Client: The target is the molybdopterin converting factor small subunit.

Target sequence: MTEPDRTGPGTTGSTAGSATAGSAAAGSVTVAVRLPTVLRPFAGGAERVEVEVDGPPTVTSVFAALEGQHPALRRRLTDEQGAVRRHVNIYLGNDNIRDLSGLQTELADGDELLVLPSVAGG

Starting nanobody: QVQLVESGGGLVQAGGSLRLSCAASGFDFRWYAMGWYRQAPGKQRELVAAIGVVGQTGYGDSVKGRFTISRGNAKNTVYLQMNSLSVEDTAVYYCARPGEEGQFSLKEEDVGYWGQGTQVTVSS

Predicted structure:
Amino acid sequence: MTEPDRTGPGTTGSTAGSATAGSAAAGSVTVAVRLPTVLRPFAGGAERVEVEVDGPPTVTSVFAALEGQHPALRRRLTDEQGAVRRHVNIYLGNDNIRDLSGLQTELADGDELLVLPSVAGG
Amino acid sequence: QVQLVESGGGLVQAGGSLRLSCAASGFDFRWYAMGWYRQAPGKQRELVAAIGVVGQTGYGDSVKGRFTISRGNAKNTVYLQMNSLSVEDTAVYYCARPGEEGQFSLKEEDVGYWGQGTQVTVSS
Repeated sequence: MTEPDRTGPGTTGSTAGSATAGSAAAGSVTVAVRLPTVLRPFAGGAERVEVEVDGPPTVTSVFAALEGQHPALRRRLTDEQGAVRRHVNIYLGNDNIRDLSGLQTELADGDELLVLPSVAGG
Repeated sequence: QVQLVESGGGLVQAGGSLRLSCAASGFDFRWYAMGWYRQAPGKQRELVAAIGVVGQTGYGDSVKGRFTISRGNAKNTVYLQMNSLSVEDTAVYYCARPGEEGQFSLKEEDVGYWGQGTQVTVSS
């Protein structure tokens, strides 16, 4: 279900309204990216990288933020056209984003992406 | 040093149930698929069940519907719940980990580490 915006009280509907999902709130969304051991050197050794993205976040937005923080990691995940490399799998929860909306998969504040390399034949 | 330690084996009557555990240490358990293999005397070792990093599961045909693999990442442990046991399930059961992270298909050739095994004996 749609997660509420946690950046503050920016709801334009009154608190008593309750009928409509929350308002468009100003501010950024934080998304985490968890990395297998083989990719951690490209993120300073971190298992988990947090990125802050503005507006409605997508996987594309996360990769744009990664370019600013860890460009070597971003290059291991996507090619020059911005597509996820064929040997890389990215999961939101238990779902591979290829089974969702791919790079346009929408994310919510606090979501976590799990990066896994594909194995041969798999 | 990678260690896989199985427990929970023993003697059980046909139709009964048994739960195996495999305690893992020496590696970042969260990032590896895990599996259970078994070997009956005189037979080749065969895959029983595998579980991937995000919880995907696969089962050998002879155990499907009767056995359930699960994992507890907080406890670094993989489990095998075995129901409706028959004498054909008598074997040594081995915990297995592939050589590389993220691998879901746990073909025997891809196994990097084996536990010592735990005996399951099903009496008629």

Consultant: All structures and outcomes here come from computation, and none has been measured in an experiment.

Client: Numbering sequentially along each chain, what happens if the binder changes tryptophan 31 to tyrosine and glutamate 101 to aspartate?

Consultant: The mutant scores below the starting design, which remains the incumbent. The mutations shrink a ring in CDR1 and shorten an acid in CDR3, but neither design has a reliable pose from which to read contacts.

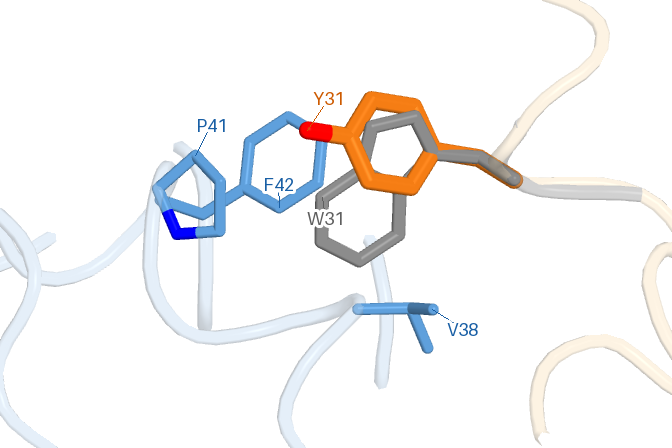
Tryptophan 31 to tyrosine near target Val38, Pro41 and Phe42, with the old binder overlaid on the new pose; close-ups show old side chains gray, new ones orange and target residues blue. Dashes in these pictures mark polar contacts in a single prediction; the text goes by what most predictions agree on, which may be fewer bonds.

Client: What about arginine 30 to serine with glutamine 103 to leucine?

Consultant: This pair also scores below the incumbent. CDR1 loses a positive charge and CDR3 gains a hydrophobic side chain, but the pose stays too uncertain to explain the result.

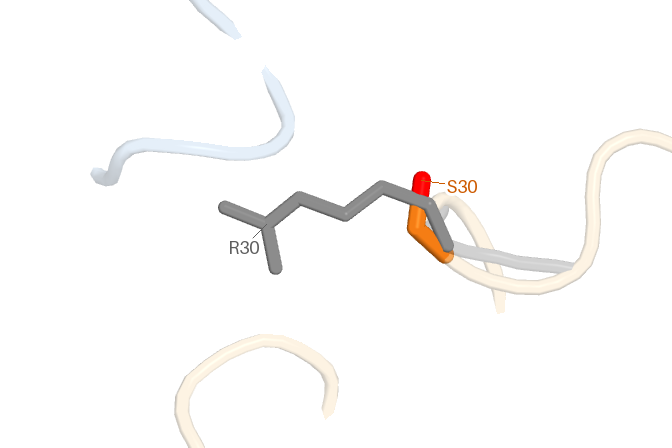
Arginine 30 to serine, with the old binder overlaid on the new pose.

Client: And valine 54 to leucine?

Consultant: It scores below the incumbent. Leucine lengthens a hydrophobic side chain in CDR2, though with no dependable pose I cannot say what it meets.

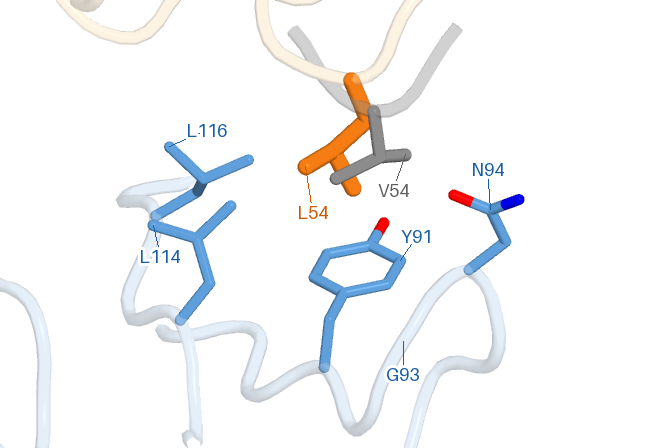
Valine 54 to leucine near target Tyr91, Asn94 and Leu116.

Client: How about tryptophan 31 to leucine plus valine 54 to isoleucine?

Consultant: Again the mutant scores below the starting design. CDR1 gives up an aromatic ring and CDR2 gains a little bulk, with the binder's placement still unresolved.

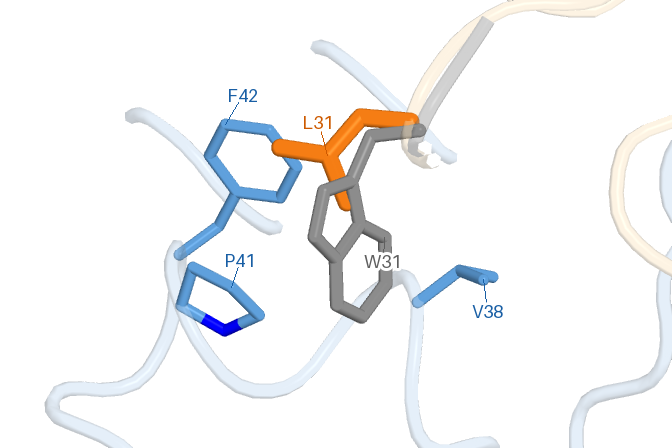
Tryptophan 31 to leucine near target Val38, Pro41 and Phe42, with the old binder overlaid on the new pose.

Client: What do glycine 55 to asparagine and phenylalanine 104 to threonine do?

Consultant: Together they score above the incumbent, and both are carried forward. A credible pose now appears, in which Asn55 in CDR2 hydrogen-bonds to Asn94 in a target loop. Thr104 in CDR3 makes no consistent contact. That points toward the asparagine, although this mutant alone cannot divide the credit.

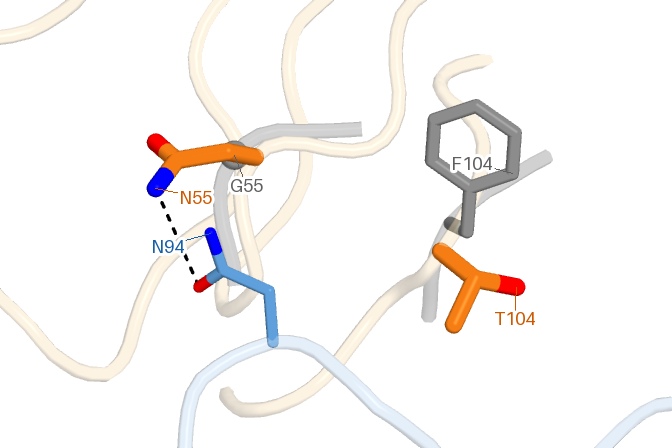
Glycine 55 to asparagine and phenylalanine 104 to threonine, with target Asn94.

Client: Suppose we revert just asparagine 55 to glycine?

Consultant: That scores far below the incumbent. Glycine has no side chain to bond with target Asn94, and the pose becomes uncertain again. This isolates the binder's Asn55 as important, probably because its amide anchors CDR2, though glycine's flexibility could also matter.

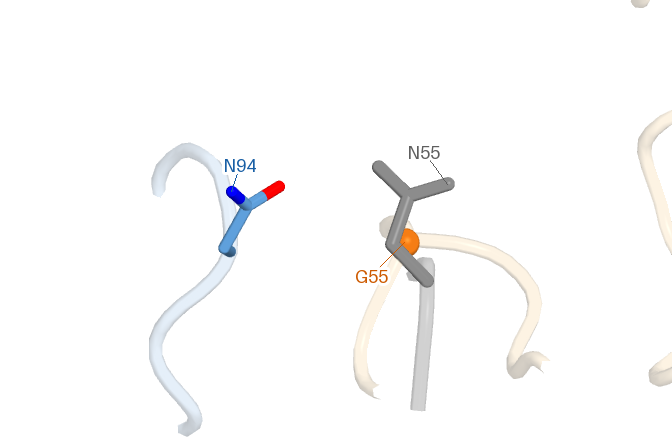
Asparagine 55 to glycine beside target Asn94.

Client: What about glutamate 101 to valine?

Consultant: The mutant scores far below the incumbent. The binder's Glu101 rests against Thr37 in a target helix and hydrogen-bonds to both its side chain and its backbone. Valine's short, nonpolar side chain can make neither bond, which may be why no clear pose remains.

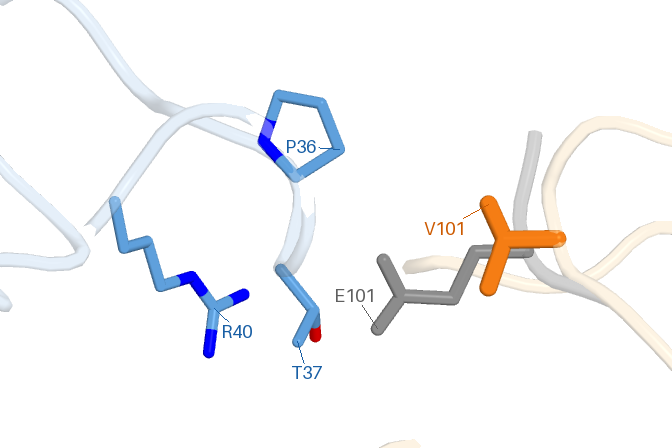
Glutamate 101 to valine, overlaid on the incumbent's pose near target Pro36, Thr37 and Arg40.

Client: And asparagine 55 to serine with glycine 102 to methionine?

Consultant: This one scores below the incumbent, with no trustworthy pose. Serine may be too short to keep the bond to target Asn94, while methionine adds bulk where the binder's Gly102 only grazes target Leu116 and Pro117. Either could be responsible.

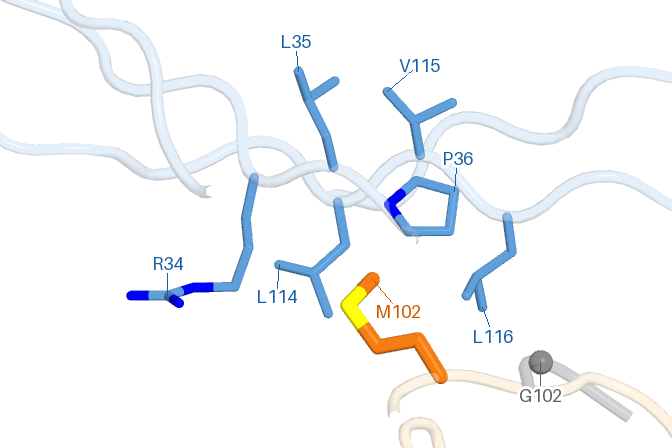
Glycine 102 to methionine near target Arg34, Pro36, Leu114 and Leu116.

Client: How do aspartate 28 to proline and arginine 30 to valine fare?

Consultant: They score far below the incumbent and leave the pose in doubt. In the incumbent's CDR1, Asp28 brushes target Arg40, and Arg30 lies against target Leu114 despite the nearby positive charge of target Arg34. Valine removes that repulsion but may lose the packing, and proline may distort the loop.

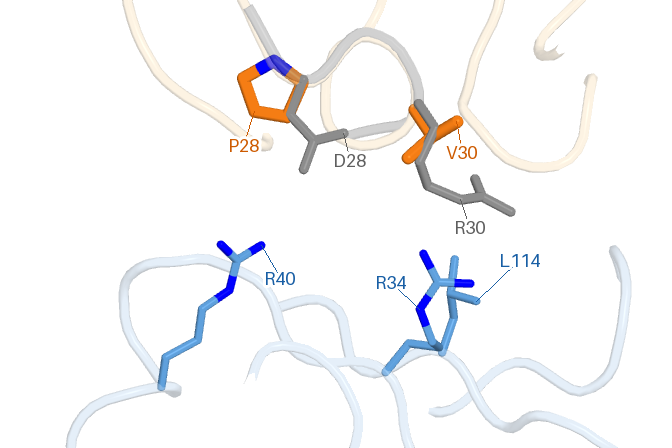
Aspartate 28 to proline and arginine 30 to valine, overlaid on the incumbent's pose near target Arg34, Arg40 and Leu114.

Client: What about proline 98 to glycine?

Consultant: It scores above the incumbent and takes its place, so Gly98 joins Asn55 and Thr104. Neither residue at this CDR3 position holds a lasting contact with the target, so contacts do not explain the gain. Perhaps a freer backbone lets the loop settle better.

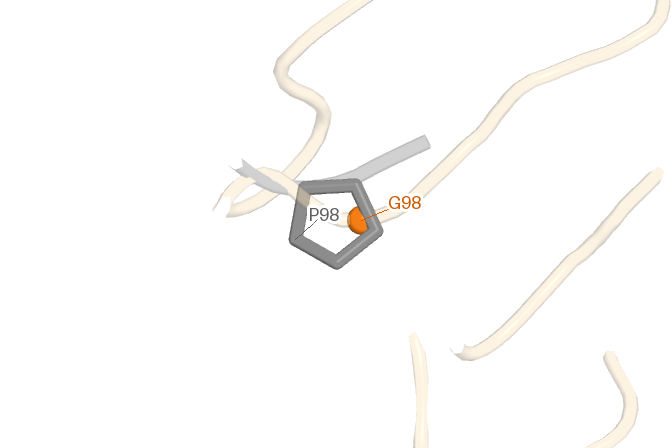
Proline 98 to glycine in the binder.

Client: And tryptophan 31 to threonine with glutamate 100 to leucine?

Consultant: That combination scores below the new incumbent. The binder's Trp31 spreads across target Arg34, Leu35, Pro36, Leu114 and Leu116 and hydrogen-bonds to Glu47, whereas threonine keeps only Leu116. Binder position 100 has no stable contact either way. Lost ring packing is the likelier cause, apparently outweighing new contacts of binder Val54 with target Asn94 and binder Glu101 with target Pro36.

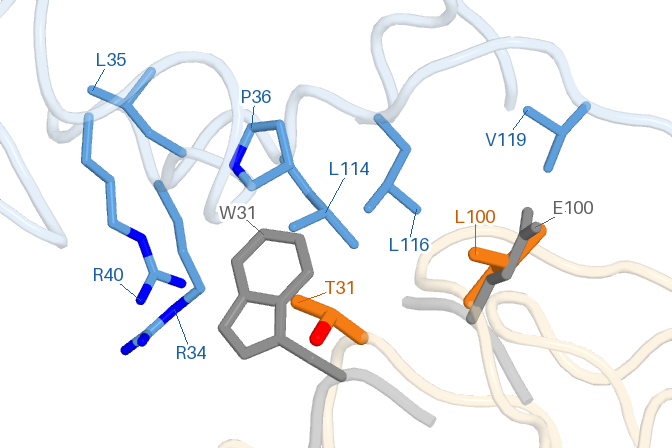
Tryptophan 31 to threonine and glutamate 100 to leucine, with target Arg34, Pro36, Leu114 and Leu116.

Client: What comes of glutamate 101 to aspartate plus glycine 112 to alanine?

Consultant: The result scores far below the incumbent and cannot be placed reliably. Aspartate keeps the charge but is one carbon shorter, so it may miss the bonds to target Thr37. The binder's Gly112 has no regular target contact, though alanine there could alter CDR3's shape.

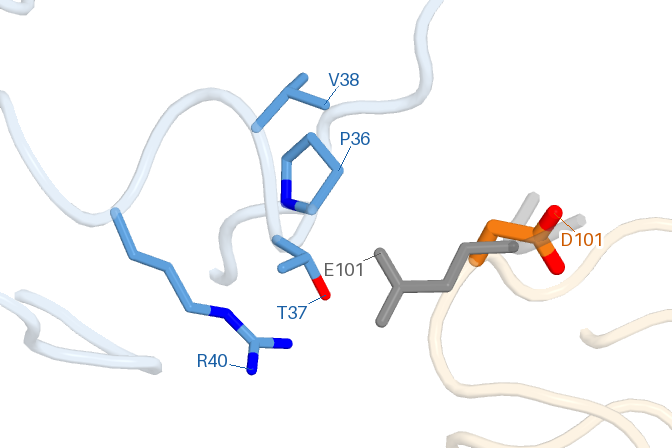
Glutamate 101 to aspartate near target Pro36, Thr37 and Arg40.

Client: How about aspartate 28 to glutamine with threonine 104 to phenylalanine?

Consultant: This mutant scores above the incumbent, and both mutations are kept. The binder's Asp28 forms a salt bridge with target Arg40 in the outgoing design. Glutamine, which both donates and accepts hydrogen bonds, instead links to target Arg40 and Glu47. Binder Arg30 also gains packing against target Arg34, as does binder Glu101 against target Pro36. The binder's Thr104 only skims target Leu116, and the restored Phe104 has no persistent contact. Glutamine offers the more visible explanation, but its effect is not isolated.

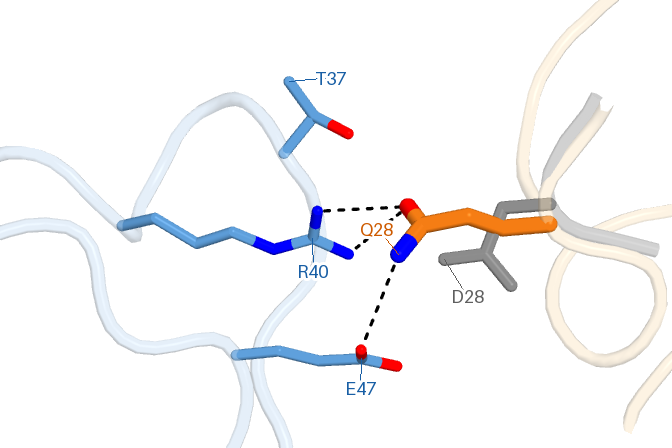
Aspartate 28 to glutamine near target Thr37, Arg40 and Glu47.

Client: What about tryptophan 31 to arginine and glutamate 101 to aspartate?

Consultant: They score far below the incumbent, with no convincing pose. Arginine puts a flexible, charged chain where a broad ring covers a largely hydrophobic patch. Aspartate shortens the binder's Glu101, which now forms a salt bridge with target Arg40 as well as bonding to Thr37. Both mutations plausibly hurt.

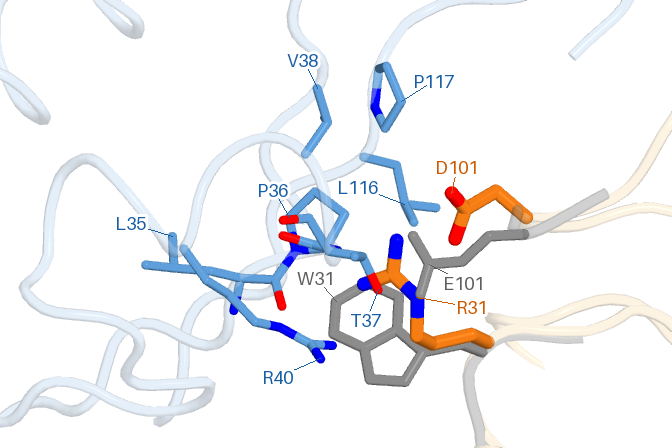
Tryptophan 31 to arginine and glutamate 101 to aspartate, overlaid on the incumbent's pose near target Pro36, Thr37, Arg40 and Leu116.

Client: And valine 54 to threonine?

Consultant: It scores far below the incumbent, and the pose becomes doubtful. The binder's Val54 sits against Tyr91 on a target strand. Threonine has nearly the same shape but swaps a methyl for a hydroxyl, suggesting that this contact needs a nonpolar surface.

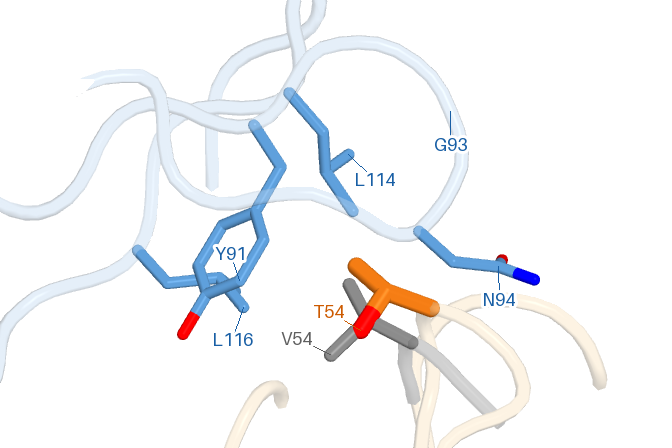
Valine 54 to threonine near target Tyr91, Asn94 and Leu116.

Client: What do glutamine 28 to lysine and glycine 102 to methionine give?

Consultant: A mutant that scores far below the incumbent. Lysine forms a salt bridge with target Glu47 but loses the bond to Arg40. Methionine presses against target Arg34, Pro36, Leu114 and Leu116, where glycine only brushes Leu116. The pose shifts, and binder Val54 gains target Asn94 and Leu116. However, binder Arg30 leaves target Arg34 and Leu114, and binder Glu101 nears the like charge of target Glu47. The added contacts may come at the cost of displacing a better arrangement.

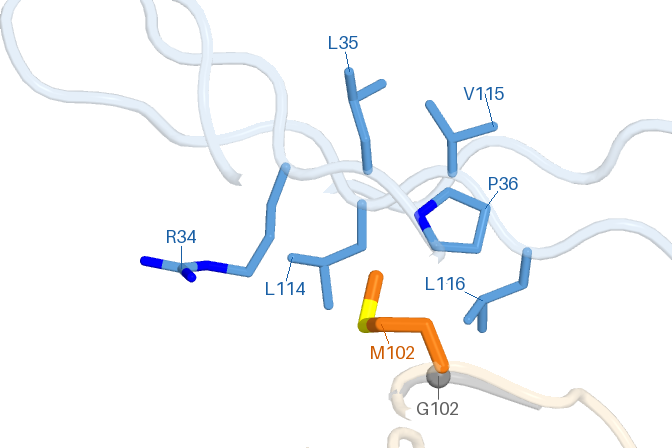
Glycine 102 to methionine near target Arg34, Pro36, Leu114 and Leu116, with the old binder overlaid on the new pose.

Client: How about valine 53 to phenylalanine with glutamate 101 to valine?

Consultant: This pair scores far below the incumbent and lacks a dependable pose. Phenylalanine may crowd the spot where the binder's Val53 meets target Leu116. Yet valine at 101 forfeits the bonds to target Thr37 and Arg40 and is damaging alone in an earlier mutant, so phenylalanine cannot be judged separately.

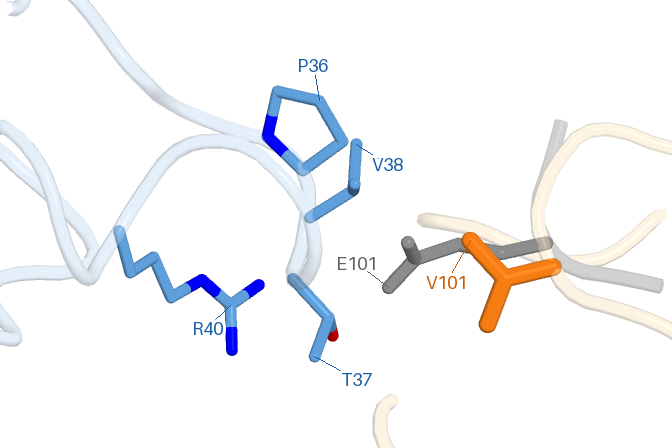
Glutamate 101 to valine, overlaid on the incumbent's pose near target Pro36, Thr37, Val38 and Arg40.

Client: And glutamate 101 to aspartate by itself?

Consultant: On its own it scores far below the incumbent, with no reliable pose. Negative charge is therefore not enough. Glutamate's extra carbon probably lets it reach target Thr37 and Arg40 together while lying against Pro36.

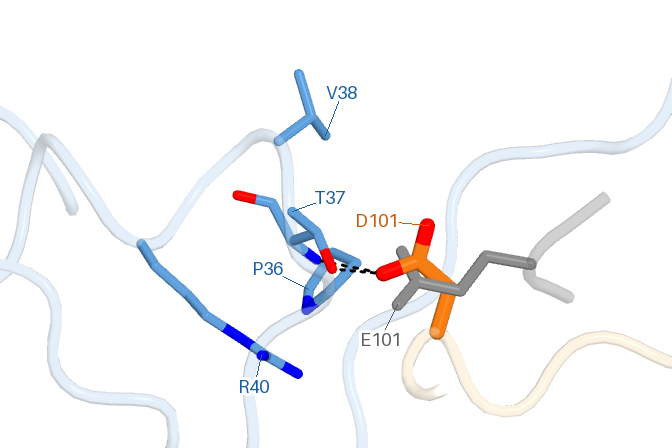
Glutamate 101 to aspartate near target Pro36, Thr37, Val38 and Arg40.

Client: Which design is best overall?

Consultant: The one carrying aspartate 28 to glutamine, glycine 55 to asparagine and proline 98 to glycine, with position 104 back at phenylalanine. It scores far above the start, and its predicted interface is moderately confident.

Its sequence: QVQLVESGGGLVQAGGSLRLSCAASGFQFRWYAMGWYRQAPGKQRELVAAIGVVNQTGYGDSVKGRFTISRGNAKNTVYLQMNSLSVEDTAVYYCARGGEEGQFSLKEEDVGYWGQGTQVTVSS

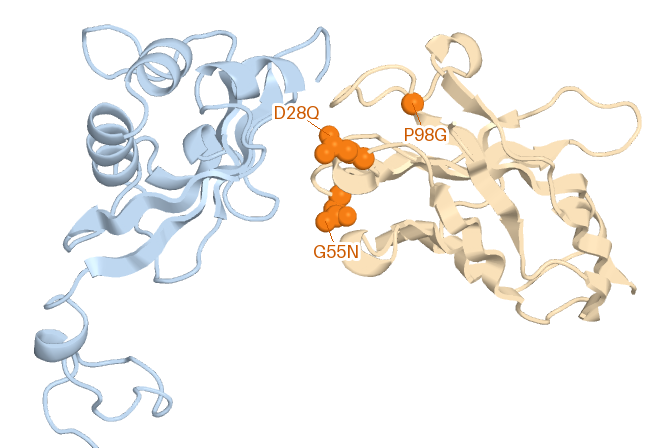
The final complex, with the target pale blue, the binder pale orange and side chains that differ from the start as orange spheres.

Client: So what does this target want from a binder?

Consultant: The predictions favor hydrophobic packing bordered by well-placed hydrogen bonds. Single mutations give the clearest support to three binder residues: Glu101, an acid long enough for target Thr37 and Arg40; Asn55, an amide for target Asn94; and Val54, a small nonpolar partner for target Tyr91. Glycine is also preferred to proline at 98, without steady contact.

Contacts and paired mutations more tentatively favor the binder's broad Trp31 ring over the target patch around Pro36, Leu114 and Leu116, with binder Arg30 and Val53 packing alongside, and a Gln28 amide spanning target Arg40 and Glu47.

The predictions argue against shortening or removing the acid at 101, stripping the amide from 55 or making 54 polar. Less certainly, they discourage replacing the tryptophan at 31 or adding bulk at 102.